A tryptophan in the C-terminal tail of S-protein homolog 13 (SPH13), from Arabidopsis thaliana, offered a broad aromatic face amid a surface made largely of loops. This protein was the target for a 122-residue nanobody.

Target sequence: GRLELKNEISGVASVRKAKLAVRCWSNEDDLGWNMLKPKQSRIWKFTTMNMWPFQKTEFRCQFRSGFGTTNEDVVTVFSVKDGFRKQCGVGGDECFWVAKRDGFYLRRIVKDGGGDSRKKYVDVLKSKWVWKW

Starting nanobody: QVQLQESGGGLVQAGGSLRLSCAASGFTFDDWLMGWYRQAPGKEREFVAAISNNDSTYYADSVKGRFTISRDNAKNTVYLQMNSLKPEDTAVYYCATIDFDYEDNEYKMDHWGQGTQVTVSS

Folding the sequences together gives this model.
Amino acid sequence: GRLELKNEISGVASVRKAKLAVRCWSNEDDLGWNMLKPKQSRIWKFTTMNMWPFQKTEFRCQFRSGFGTTNEDVVTVFSVKDGFRKQCGVGGDECFWVAKRDGFYLRRIVKDGGGDSRKKYVDVLKSKWVWKW
Amino acid sequence: QVQLQESGGGLVQAGGSLRLSCAASGFTFDDWLMGWYRQAPGKEREFVAAISNNDSTYYADSVKGRFTISRDNAKNTVYLQMNSLKPEDTAVYYCATIDFDYEDNEYKMDHWGQGTQVTVSS
Repeated sequence: GRLELKNEISGVASVRKAKLAVRCWSNEDDLGWNMLKPKQSRIWKFTTMNMWPFQKTEFRCQFRSGFGTTNEDVVTVFSVKDGFRKQCGVGGDECFWVAKRDGFYLRRIVKDGGGDSRKKYVDVLKSKWVWKW
Repeated sequence: QVQLQESGGGLVQAGGSLRLSCAASGFTFDDWLMGWYRQAPGKEREFVAAISNNDSTYYADSVKGRFTISRDNAKNTVYLQMNSLKPEDTAVYYCATIDFDYEDNEYKMDHWGQGTQVTVSS
């Protein structure tokens, strides 16, 4: 599997406002707070095959942007549960998330019929940025 | 260079009202989270109210229902309407830009003005 989180916050006067602080963890790993610069990604590659007894299967994140946080304090960004994997699009083994100026989006890769090397995707809003104190 | 200038403070009787203004310059005002903090004599500075660049607002529990923060992006100005004032609201009030501090994992004042004195008599 593959999880990518990309900062695409743009259209701001200051690079500082376009930064995204992110803290992500699984059951076994907690990487603490890290900063994503504009256009920067964080990528996790992992296997979900041979799951027994290892059902390591959920990545969760917290976000801080120059425009606020997500509506939920903790966002699940990957899970092996069938309901979640279908949200990530075809195959469900790769999830791609994008932060934009107005909010946090799930990017679904959509098949376009094969012969074109250009990928197509649809960005689905998961949360506008909100400011919680 | 960021400049913030507070005004509108003064002496008022308990139960009265004041409106604070904060004129901002030297930055792209529309992009910033703005807020008001206050510091009473002998106490640590405390958060009062904040307003995001999309007009979402948040208030300290001690001022909810009495204070209203607003912004006018055309005038680069933040306001704090203070109603039903109490003696415990007596403090120097600071307008500030607010940002996230990655080292301390919290929102903090980034730039602030000189402050304006609010005194509420009983």

All structures and outcomes here were computed, and none was measured. Residues are numbered sequentially along each chain, not by an antibody scheme, and every swap was made in the binder.

When D31I/S52L was applied to the start, predicted binding weakened. The swaps put branched hydrocarbon side chains at polar positions in CDR1 and CDR2. Neither nanobody could be placed reliably on the target, so contacts offered no explanation, and the start remained the working design.

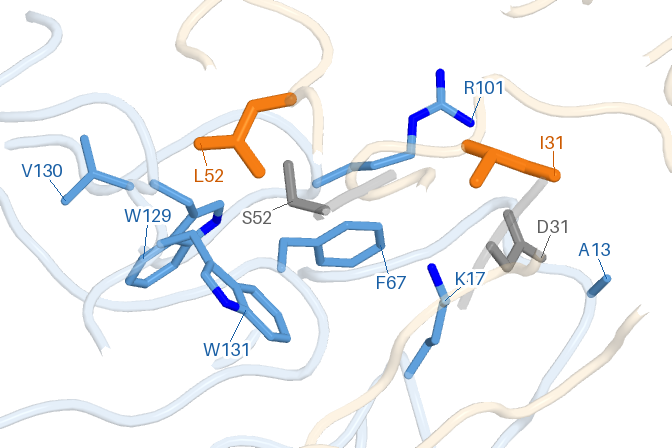
D31I/S52L near target A13, F67, R101 and W131, with old side chains gray, new ones orange and target residues blue. Here and below, any dashes link polar atoms that lie close in one sampled model; only those that persist from model to model count as bonds in the text.

The predicted affinity conferred by T28Y roughly equaled that of the working design. With either threonine or a large aromatic ring at this CDR1 position, the complex stayed ill defined, and the swap was dropped.

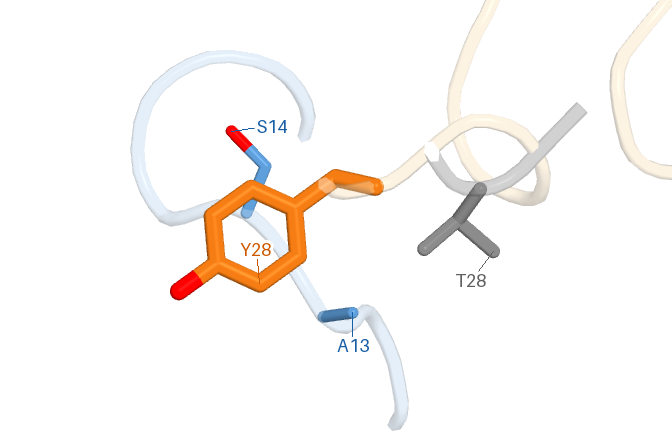
T28Y beside target A13 and S14.

D31E/W32Y/Y102F rendered the nanobody a far stronger predicted binder, and the mutant became the working design. It now had a well-defined pose. In CDR1, E31 lay against target V12 and A13, hydrogen-bonded to the A13 backbone, made a backbone hydrogen bond to K17 and formed a salt bridge with R101. Binder Y32 rested on target K17, while F102 in CDR3 met target K19, A21 and M35. Glutamate's extra methylene may have supplied reach that aspartate lacked, and losing a hydroxyl at 102 may have suited a mostly nonpolar patch, but no swap could be credited alone.

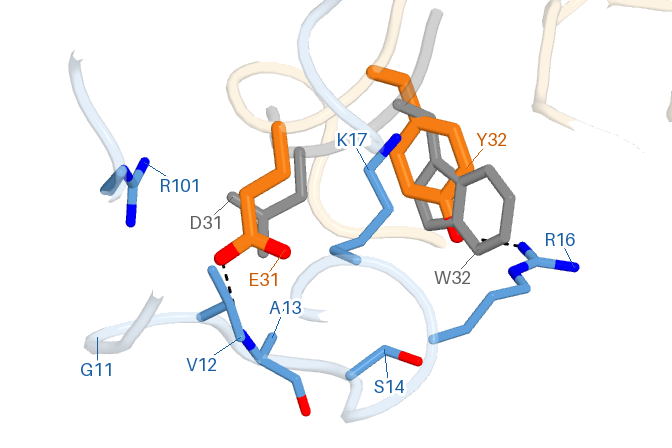
D31E/W32Y with target V12, A13, K17 and R101.

In the modelled complex, the T28D/E31D/F102Y mutant bound far less favorably than the working design. Binder T28 had only grazed target A13, whereas E31 and F102 had been closely engaged. The pose became uncertain again although Y32 remained, suggesting that one or both reversions mattered. The added charge at 28 could also have contributed.

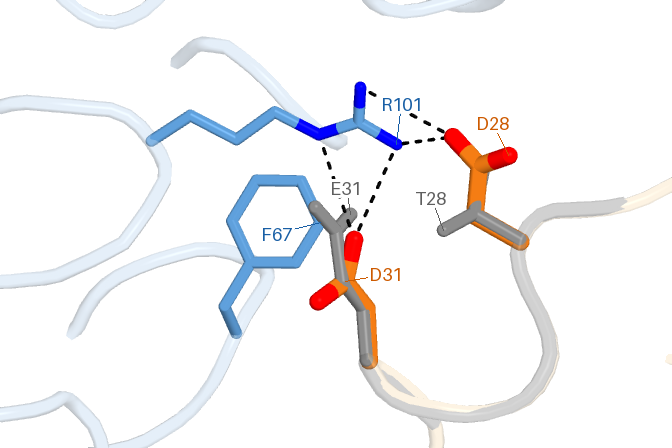
T28D/E31D near target F67 and R101, with the old binder overlaid on the new pose.

E31M/N105F versus the working design gave the advantage in predicted binding to the working design. N105 in CDR3 had touched target W33, but the mutant had no dependable pose for comparison. Methionine has length without charge, so losing the salt bridge to target R101 was a plausible cause, and any effect of F105 could not be separated out.

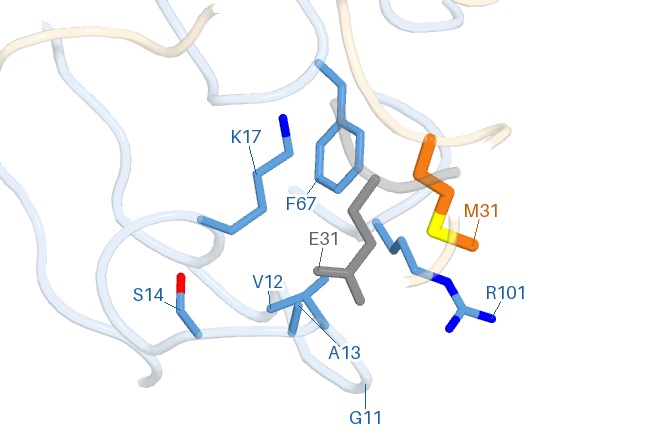
E31M among target V12, A13, K17 and R101.

Here is what S56H/N105W did: it raised predicted affinity, and both swaps were carried forward. In CDR2, H56 kept serine's contact with target V130 but gave up its hydrogen bond to the target W131 backbone. Binder W105 spread across target A21, W33 and N34, where asparagine had reached only W33. This wider coverage seemed the likelier source of the gain, although the swaps came together.

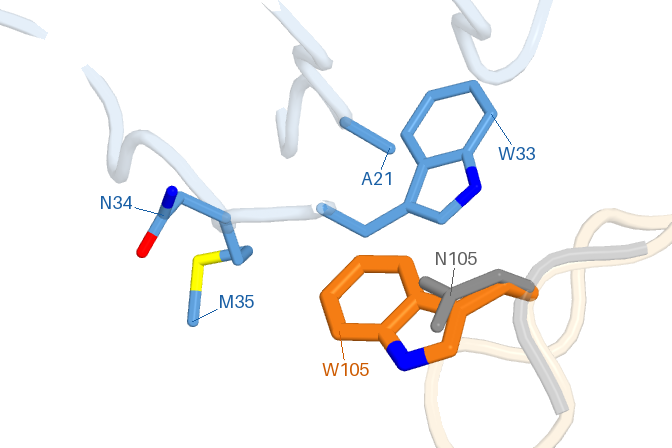
N105W with target A21, W33, N34 and M35.

When N53S/F100S was applied, the modelled hold on the target weakened. Position 53 in CDR2 still touched target F67, but S100 in CDR3 met only target G66, where the phenyl ring had lain against A21 and R64. Elsewhere, binder D30 gained a salt bridge to target R101, while binder A50 and H56 lost contact with the target's tail. Removing the ring probably cost useful packing.

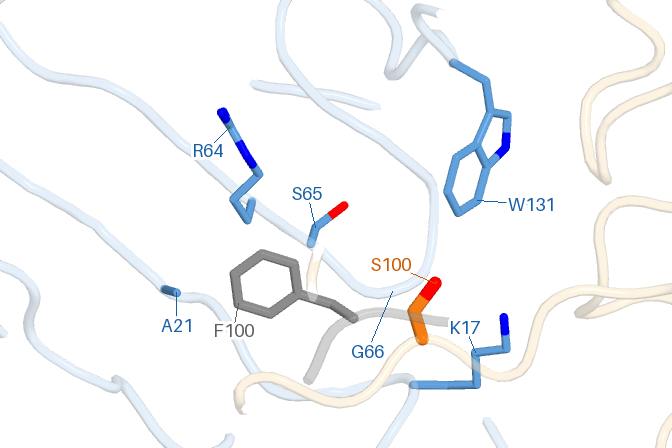
F100S near target A21, R64 and G66.

The computed affinity conferred by E31W/N53K trailed far behind that of the working design, and no trustworthy pose emerged. A bulky indole replaced the acid that had paired with target R101, and lysine replaced the asparagine beside target F67. Crowding, the lost salt bridge or added positive charge near a basic surface could each have been responsible.

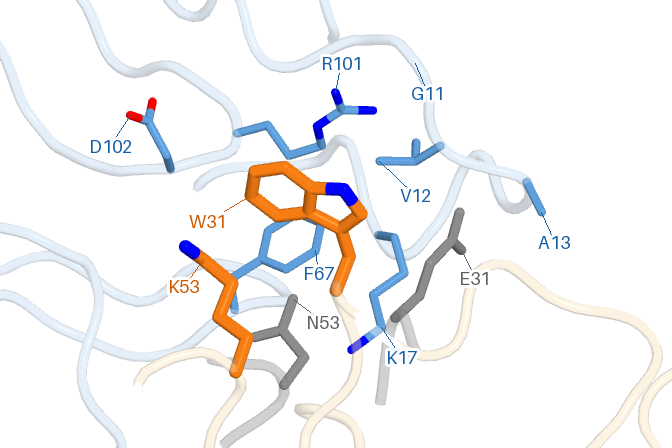
E31W/N53K with target A13, K17, F67 and R101.

W105E rendered the binder far less potent in the predictions. Glutamate kept contact with target W33 but not A21 or N34, and binder N53 and H56 also slipped away from target F67 and V130. This lone swap showed that position 105 mattered, presumably because a broad ring could cover surface that a narrow, charged side chain could not.

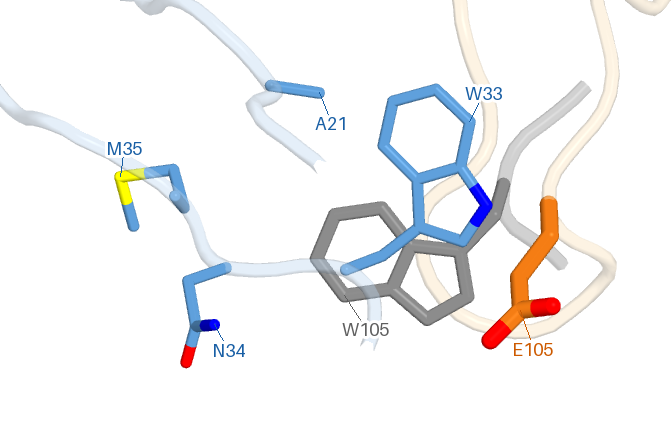
W105E beside target A21, W33, N34 and M35.

In the computed complex, the L33I/N53T mutant bound more favorably than the working design and replaced it. The partners were unchanged: position 33 in CDR1 touched target F67 and W131, and position 53 touched F67. Both new side chains branch at the beta carbon and may have fitted these rings more snugly, but the contacts alone did not explain the gain.

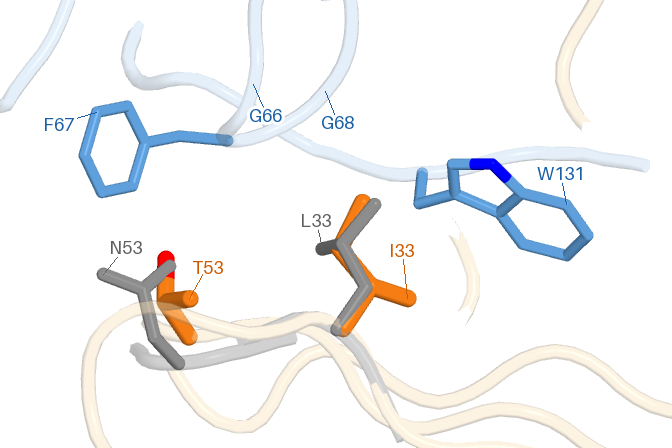
L33I/N53T against target F67 and W131.

I98V versus the working design was about a tie in predicted binding, so I98 stayed. Both CDR3 side chains reached target W131, suggesting that isoleucine's extra carbon was dispensable. Contacts shifted elsewhere, with binder H56 gaining target K132 and binder Y58 losing target W131, to little net effect.

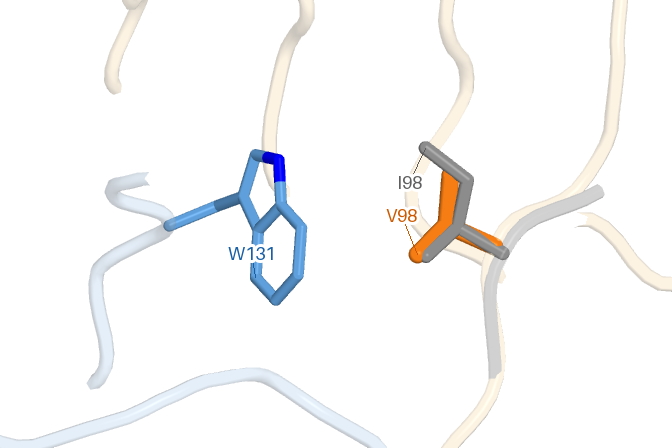
I98V next to target W131.

What M109N did was raise predicted affinity, and it joined the working design. Neither methionine nor asparagine at this CDR3 position touched the target consistently. Binder T28 settled against target A13, while binder Y32 and Y58 lost their packing against target K17 and W131, respectively. These shifts gave no clear explanation, though an indirect effect on loop shape was possible.

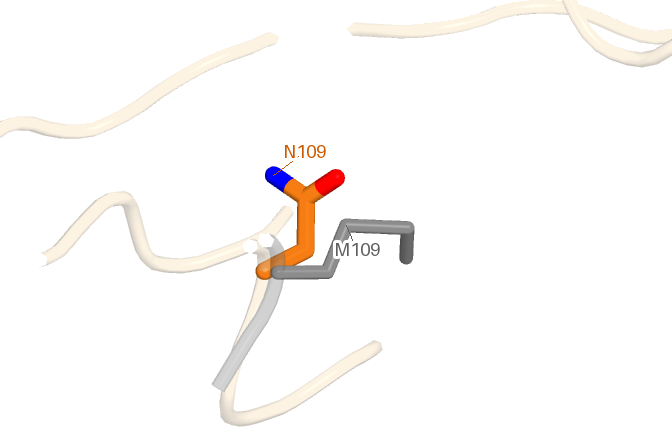
M109N, with no target residue close enough to draw.

When F102Q was applied, predicted binding weakened slightly. The ring had spanned target K19, L20, A21 and M35, and glutamine retained only M35 among them. However, Q102 hydrogen-bonded to the target R16 backbone, and the backbones of binder F100 and W105 gained bonds to target R16 and R64. These polar contacts may have repaid much of the lost packing.

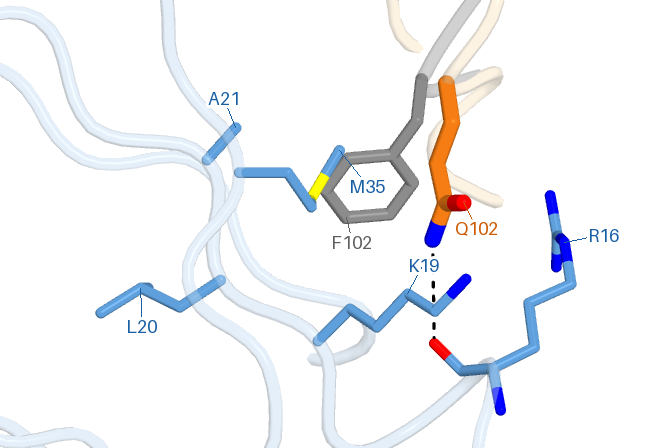
F102Q with target R16, K19, L20, A21 and M35.

The expected affinity conferred by N54F/Y58L trailed that of the working design. In CDR2, F54 lay against target F67, R101, D102 and W129 but forfeited asparagine's hydrogen bonds to the D102 and W129 backbones. Binder L58 kept target K132 and W133 and added W131. Meanwhile, the salt bridges from binder E31 to target R101 and from binder D99 to target R16 disappeared. The extra nonpolar contact apparently did not make up for these losses.

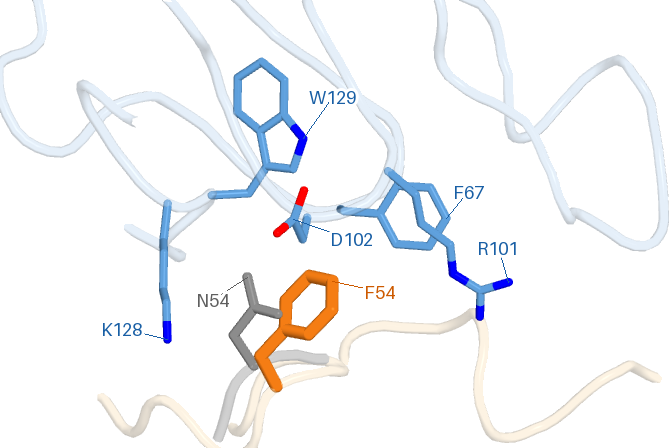
N54F among target F67, R101, D102 and W129.

The best design overall carried D31E/W32Y/L33I/N53T/S56H/Y102F/N105W/M109N. It had a confidently modelled interface and was predicted to bind far better than the start.

Final sequence: QVQLQESGGGLVQAGGSLRLSCAASGFTFDEYIMGWYRQAPGKEREFVAAISTNDHTYYADSVKGRFTISRDNAKNTVYLQMNSLKPEDTAVYYCATIDFDFEDWEYKNDHWGQGTQVTVSS

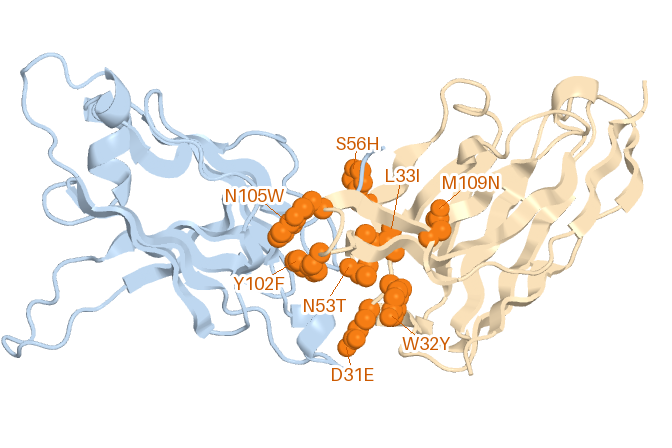
The whole final complex, with the target pale blue, the binder pale orange and side chains that differ from the start as orange spheres.

The predictions favored a binder that met SPH13's basic residues with acids: D30 and E31 for target R101, D99 for target R16 and K17, and D110 for target R16. Glutamate appeared to offer the useful combination of length and charge at 31, though that position was never changed alone. They also favored large rings in CDR3, most clearly W105 over target A21 and W33 to M35, alongside F100 and, more mildly, F102.

Target W131, the tail tryptophan, was surrounded by hydrophobic binder side chains at I33, F47, A50, I98 and Y107, with valine tolerated at 98. Compact I33 and T53 met target F67, and binder N54 supplied hydrogen bonds to the target backbone. On this evidence, the changes to avoid were shortening or neutralizing E31, replacing the CDR3 rings with small or charged side chains, and adding hydrophobic bulk in CDR2 at the expense of hydrogen bonds and salt bridges.